Designing a Minibinder Against L-Cysteine Desulfidase

The target was L-cysteine desulfidase from Mucilaginibacter, possibly a single domain of it.

Target sequence: MTLEDFVNVIDDVDEDMIIFQKDNLSIGAEVALFDGEDNVNGVLIKNGVRYVYLLEVFIAKEFINDYVNSLAVKPGSAEIALRLFQYAINDA

Starting binder sequence: QDEEEEIYIEFKALAERLLREASPEIRAEVLKLDRRFTKFYFREKRQGRDAEKKKKTIKILRFYLNLLKAIYRRHLAQ

The two are predicted to dock like this:
Amino acid sequence: MTLEDFVNVIDDVDEDMIIFQKDNLSIGAEVALFDGEDNVNGVLIKNGVRYVYLLEVFIAKEFINDYVNSLAVKPGSAEIALRLFQYAINDA
Amino acid sequence: QDEEEEIYIEFKALAERLLREASPEIRAEVLKLDRRFTKFYFREKRQGRDAEKKKKTIKILRFYLNLLKAIYRRHLAQ
């Protein structure tokens, strides 16, 4: 699942989950959702795969709603995903 | 309930210490994490919670605290 795929299905995602990315944080990195249990310094190992903490789902839902509502025209899912990623990295 | 409050107190004490003593770069990381932690903590306090929801809350609070402790270890290594 990409971050854009996540944006397209975000309304159905459990808000208590946490967004992680495979190997490293980047706009194109694979996204996975976990509860964050047993993480070490924001890193989870699941079946030999390394996942790095990006952002909480409930915060992502709030940010996307605020971002989309601030605009006259709803942006595409790729633009939303890019802005969400930038927010997660820079908190801005 | 008691565990949630204990984690909150520990988190805030460590964050306050880092904001006083750490480099500007580490303080920025602490502020970012503190905003996320605080938002989560008070969101959960406003909602009614059964025992299963309380367990999930504690897991997430520990997640935040562990992230802050990792930041603290980096501060000590400087």
């Amino acid at each position: 699942m990409t971050l854009e795929d996540f944006v397209n299905v975000i309304d159905d995602v459990d808000e208590d989950m946490i967004i992680f990315q495979k190997d490293n944080l980047s706009i194109g990195a694979e996204v996975a959702l976990f509860d964050g249990e047993d993480n070490v310094n924001g890193v989870l190992i699941k079946n030999g795969v390394r996942y790095v903490y990006l952002l909480e789902v409930f915060i992502a839902k709030e940010f996307i709603n605020d971002y989309v509502n601030s605009l006259a025209v709803k942006p595409g899912s790729a633009e939303i995903a890019l802005r969400l990623f930038q927010y997660a990295i820079n908190d801005a | 309930q008691d565990e949630e409050e204990e984690i909150y107190i520990e988190f805030k004490a460590l964050a306050e210490r880092l904001l006083r003593e750490a480099s500007p770069e580490i303080r920025a990381e602490v502020l970012k994490l503190d905003r996320r932690f605080t938002k989560f903590y008070f969101r959960e306090k406003r909602q009614g919670r059964d025992a299963e929801k309380k367990k999930k809350t504690i897991k997430i609070l520990r997640f935040y605290l562990n992230l802050l402790k990792a930041i603290y270890r980096r501060h000590l290594a400087q």

All structures and effects described here came from computational prediction, and real binding may differ.

The first trial introduced A28F+A70G, which, relative to the starting design, greatly strengthened the predicted association. Binder Ala70 had packed against target Asn41, whereas glycine only grazed it, and neither residue at position 28 made a steady contact. Binder Lys53 gained a salt bridge to target Glu15, while binder Arg35 lost one to target Asp91. Removing the methyl group may have let the helix settle better, but the edits were not tested separately. This variant became the template, the best design so far and the basis for further edits.

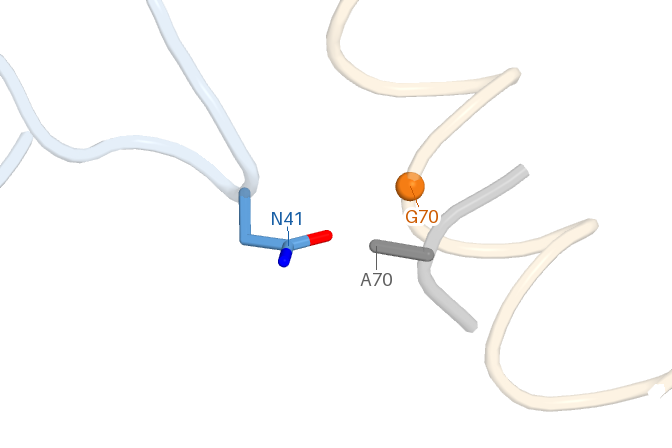
A70G beside target Asn41, with the old side chain in gray, the new one in orange and target residues in blue. Each close-up shows one of several predicted models, with close polar atoms joined by dashes; a bond that most other predictions lack is treated as absent in the text.

The predicted affinity conferred by R36V+F63L fell far below the template's, and no reliable bound structure emerged. Binder Arg36 had formed a salt bridge with target Glu56 and packed against Ile59 and Ala92. Binder Phe63 had rested on target Ile18, Gly36, Tyr53 and Glu56. Valine lacks arginine's charge and reach, and leucine lacks a broad ring, so either loss could have mattered.

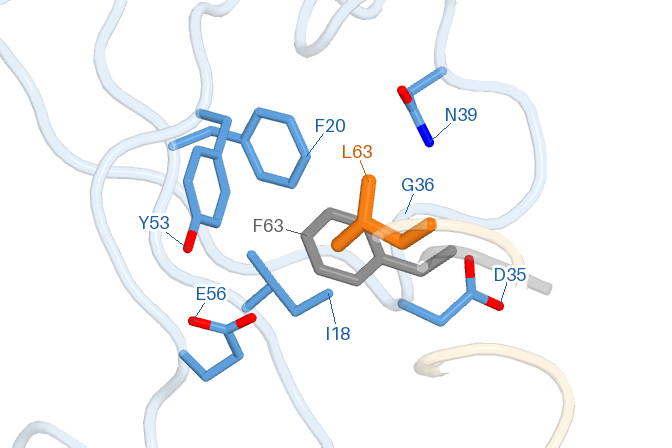
F63L among target Ile18, Gly36, Asn39, Tyr53 and Glu56.

With K59N+G70L installed, the binder was predicted to be far inferior. Binder Lys59 had paired with target Asp35 and packed against Glu37, which the shorter, neutral asparagine hardly reached. Leu70 pressed on target Asn41, and the binder shifted position. Lost charge pairing and added bulk were both plausible causes.

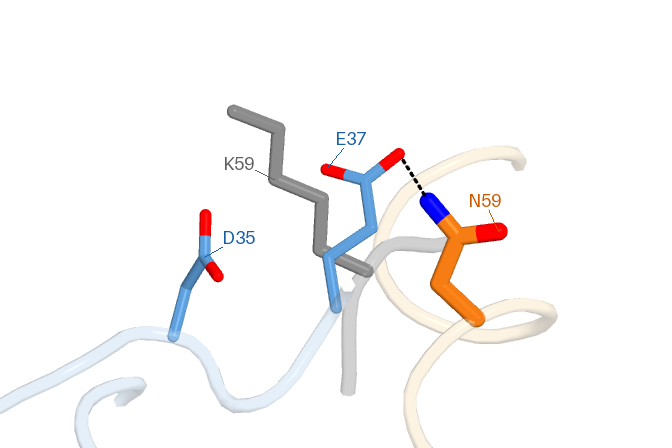
K59N beside target Asp35 and Glu37.

Within the binder, R36P+K56I sharply decreased predicted affinity and left the binding mode uncertain. The edits removed the salt bridges from binder Arg36 to target Glu56 and from binder Lys56 to target Asp14. Proline, which cannot donate a backbone hydrogen bond, may also have distorted the second helix.

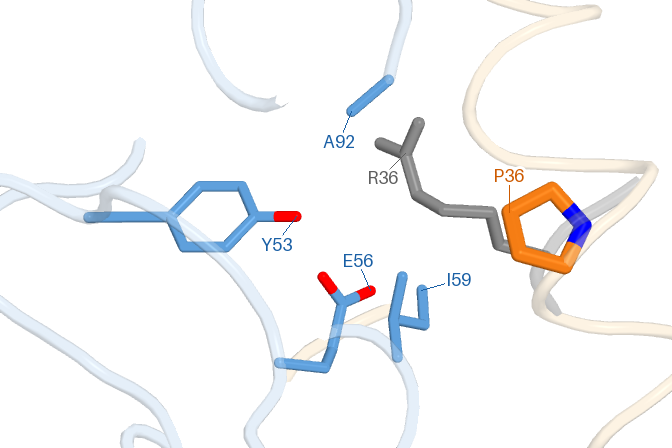
R36P overlaid on the template's pose, near target Tyr53, Glu56, Ile59 and Ala92.

Relative to the template, R36I+K59R greatly weakened the modelled association, yielding no dependable complex. Arginine preserved the charge that binder Lys59 had offered target Asp35, but isoleucine could not pair with target Glu56. Position 36 was therefore the likelier cause.

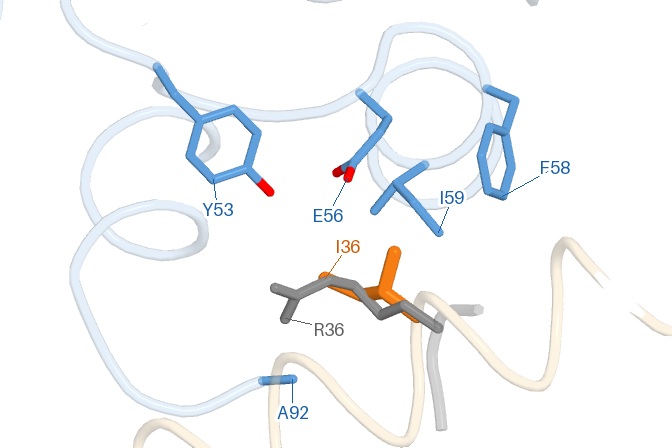
R36I near target Tyr53, Glu56, Phe58, Ile59 and Ala92.

The affinity expected from K32I+F40D trailed the template's by a wide margin, and the binder could not be placed with confidence. Binder Lys32 had hydrogen-bonded to the backbone of target Ala92, which an isoleucine side chain cannot do. Binder Phe40 had packed on target Phe58, and aspartate replaced that ring with a negative charge facing an already acidic target.

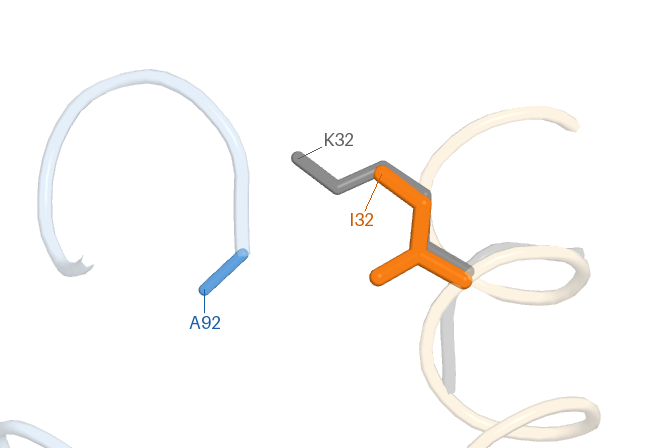
K32I overlaid on the template's pose, beside target Ala92.

With R36A+K53R installed, the design was predicted to bind less well. Binder Ala36 only brushed target Glu56, Phe58 and Ile59. Binder Arg53 kept lysine's salt bridge to target Asp16 but not that to Glu15. Unlike the earlier Arg36 variants, this one retained a defined pose, perhaps because alanine is small and suits a helix.

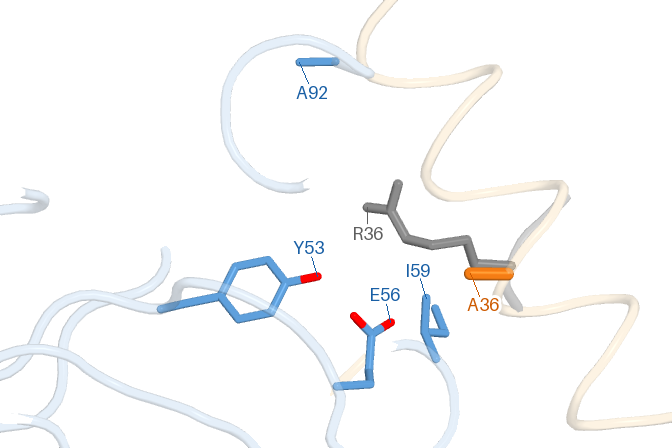
R36A near target Tyr53, Glu56, Ile59 and Ala92.

The K59R+R62K edits decreased the binder's predicted affinity. Binder Lys62 kept arginine's salt bridge to target Glu37, but binder Arg59 packed against target Asp35 and Glu37 without lysine's bridge to Asp35. New bridges to target Asp91 evidently did not compensate, suggesting that side-chain geometry mattered as well as charge.

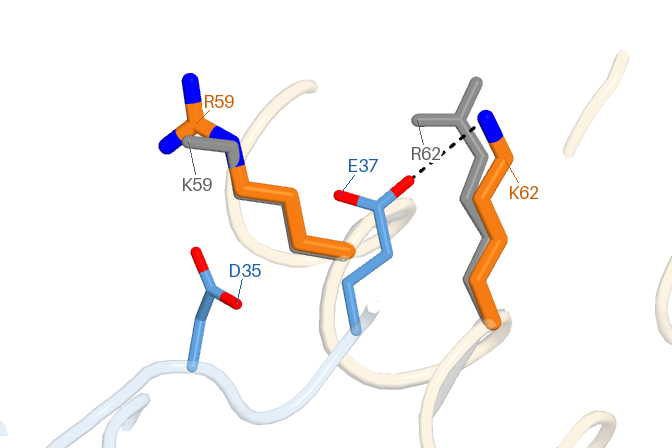
K59R+R62K beside target Asp35 and Glu37.

Compared with the template, R36F+K56Y severely weakened the predicted association, and no credible pose remained. Aromatic rings replaced the binder's positive partners for target Glu56 and Asp14. Bulk apparently could not stand in for a flexible, charged side chain.

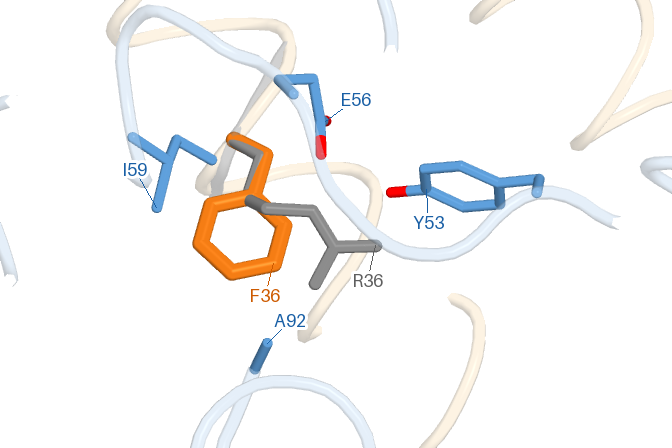
R36F overlaid on the template's pose, near target Tyr53, Glu56, Ile59 and Ala92.

The computed affinity conferred by K56N+R73L roughly equalled the template's. Binder Asn56 gave up the salt bridge to target Asp14 but hydrogen-bonded to Asp16 and still packed against it. Binder Leu73 lost arginine's hydrogen bond to target Asn41. Both lost interactions seemed dispensable, which pointed toward Arg36 in the earlier pairings with Lys56 edits. The template was retained.

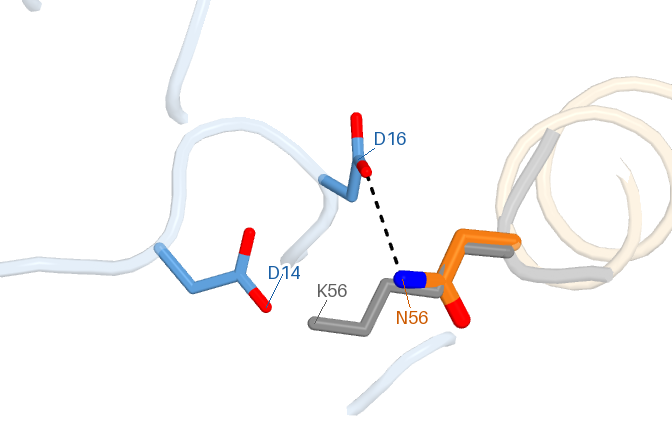
K56N beside target Asp14 and Asp16.

With N66L+G70Y installed, the design was expected to be an inferior binder. Binder Asn66 had hydrogen-bonded to the backbone of target Glu37, whereas leucine merely skimmed Asn39. Binder Tyr70 packed on target Asn41, but this apparently did not repay the loss of a polar contact.

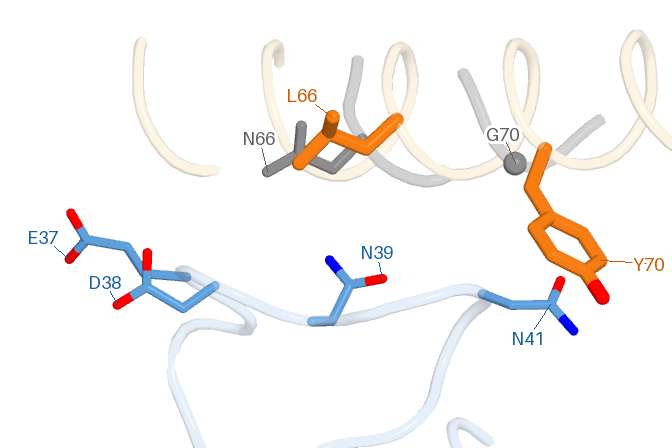
N66L+G70Y along target Glu37, Asp38, Asn39 and Asn41.

Within the binder, K32L+K39R greatly decreased predicted affinity. Binder Arg39 preserved the salt bridge to target Glu62, while binder Leu32 packed on target Asp91 and lost lysine's hydrogen bond to the Ala92 backbone. Position 32 thus probably needed a hydrogen-bond donor.

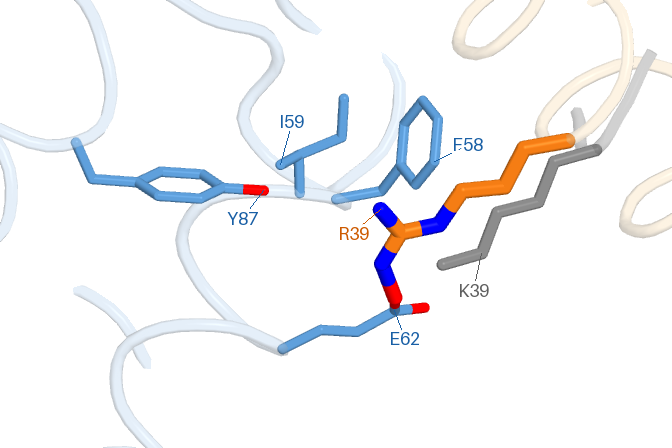
K39R near target Phe58, Ile59, Glu62 and Tyr87.

Relative to the template, I60L+F63Y greatly weakened the modelled association. Binder Leu60 kept its contact with target Ile18 but lost Asp16. Binder Tyr63 still met target Ile18, Gly36 and Asn39, but no longer packed on Tyr53 or Glu56. The added hydroxyl may have displaced the ring from a closely fitting site.

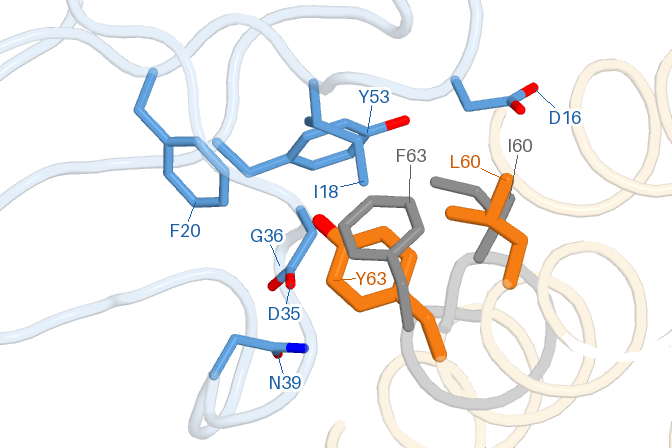
I60L+F63Y among target Asp16, Ile18, Gly36, Asn39 and Tyr53.

The predicted affinity with K59R+G70A lay far below the template's. This time binder Arg59 kept the salt bridge to target Asp35, and binder Ala70 again packed on target Asn41. These local contacts did not explain the drop. Every variant that replaced Gly70 had fared worse, however, consistent with a preference for glycine, although each carried a second edit.

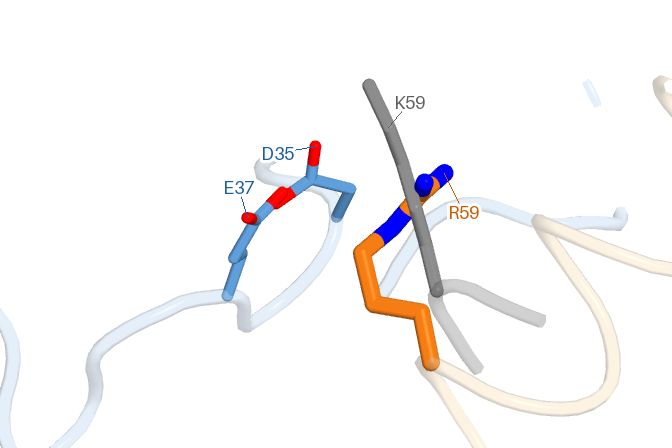
K59R beside target Asp35 and Glu37.

With K53E+K69E installed, the binder was predicted to be much poorer. Binder Glu53 lost lysine's salt bridges to target Glu15 and Asp16, while position 69 made no steady contact before or after. Reversing both charges may also have reduced the overall attraction to this acidic surface.

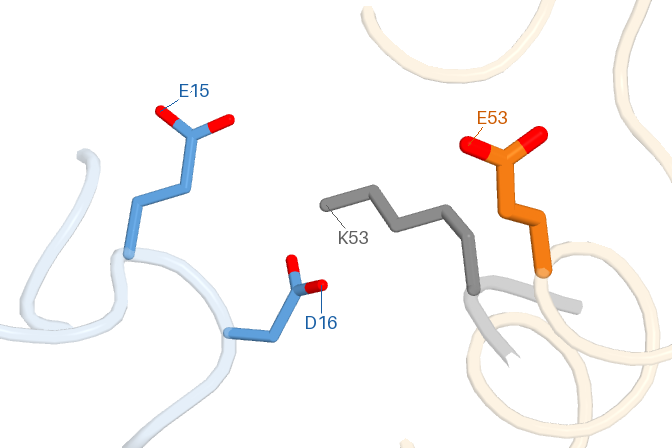
K53E beside target Glu15 and Asp16.

The I60T+L67M edits increased the binder's predicted affinity. Binder Thr60 gave up isoleucine's packing on target Asp16 and Ile18, whereas binder Met67 kept leucine's contact with target Tyr53 and also reached Gly42. The longer, flexible methionine plausibly fitted this surface better, though its contribution was not isolated. Binder Lys32 switched from the backbone of target Ala92 to that of Ala88 and Ile89, but poorer variants had done so too. This design became the template.

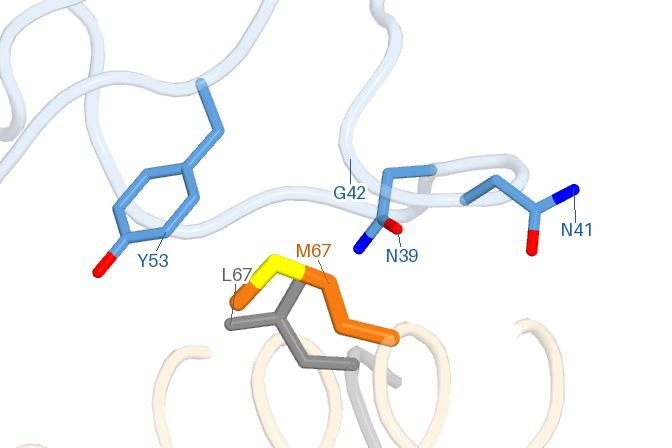
L67M near target Asn39, Asn41, Gly42 and Tyr53.

Against the new template, R43A+N66Y greatly weakened the predicted association and left the pose unresolved. Binder Arg43 had formed a salt bridge with target Glu15 and packed on Phe58, both beyond alanine's reach. Binder Asn66 had only lightly touched target Asp38 and Asn39, where tyrosine may have been too large.

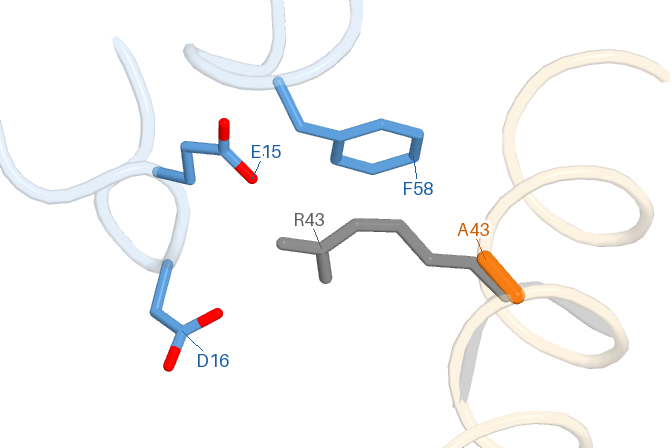
R43A overlaid on the template's pose, near target Glu15, Asp16 and Phe58.

The affinity expected from Q47K+K53E about matched the template's, and the edits were not kept. Binder Glu53 lost the salt bridge to target Asp16, and loop position 47 made no steady contact with either side chain. Lys53 was thus not essential here. Unlike in the earlier K53E trial, the template had no bridge from it to target Glu15, and the new lysine may have partly offset the charge reversal.

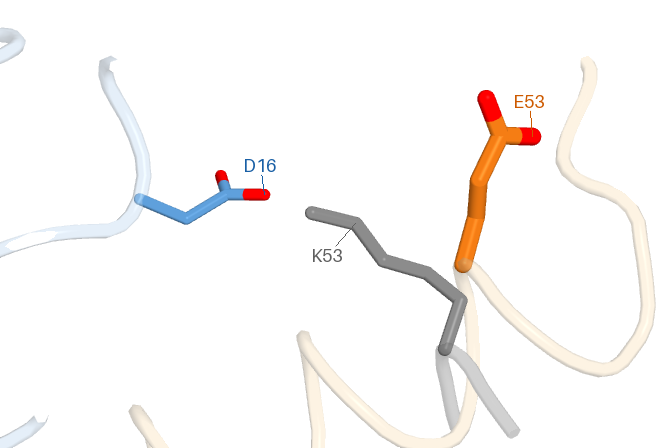
K53E beside target Asp16.

With K56H+M67S installed, the design was predicted to be far inferior, with no trustworthy bound arrangement. Binder Lys56 had packed on target Asp16, and binder Met67 on target Gly42 and Tyr53. Since asparagine had been tolerated at position 56, the small, polar serine at 67 was the likelier cause, although histidine could not be excluded.

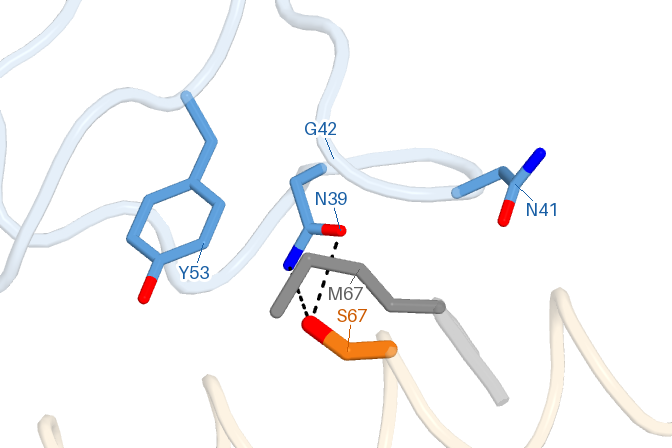
M67S near target Asn39, Asn41, Gly42 and Tyr53.

The best design overall carried A28F+I60T+L67M+A70G. It had a confidently modelled interface and was predicted to bind far better than the starting design.

Final binder sequence: QDEEEEIYIEFKALAERLLREASPEIRFEVLKLDRRFTKFYFREKRQGRDAEKKKKTIKTLRFYLNMLKGIYRRHLAQ

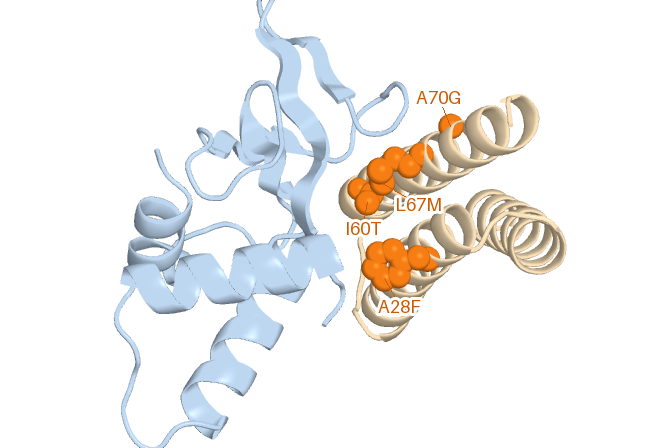
The final complex, with the target in pale blue, the binder in pale orange and side chains that differ from the start as orange spheres.

The predictions favored a binder that met this acidic target with long, positive side chains around a nonpolar patch, although paired edits made each assignment an inference. On the binder's second helix, the best-supported requirement was Arg36, which in the final model hydrogen-bonded to target Tyr53 and the backbones of Leu54 and Ala88. Binder Lys32 donated hydrogen bonds to the target backbone at Ala88 and Ile89. Binder Arg35, Lys39 and Arg43 paired with target Asp91, Glu62 and Glu15, respectively, while binder Phe40 packed on target Phe58.

On the binder's third helix, the predictions favored phenylalanine at 63 against target Ile18, Phe20 and Tyr53, methionine at 67 against target Gly42 and Tyr53, lysine at 59 and glycine at 70. Binder positions 53, 56, 60 and 73 tolerated some change. The predictions argued against nonpolar replacements at 32 or 36, aspartate at 40, alanine at 43, leucine or tyrosine at 63 or 66, serine at 67, and making the binder much more negative.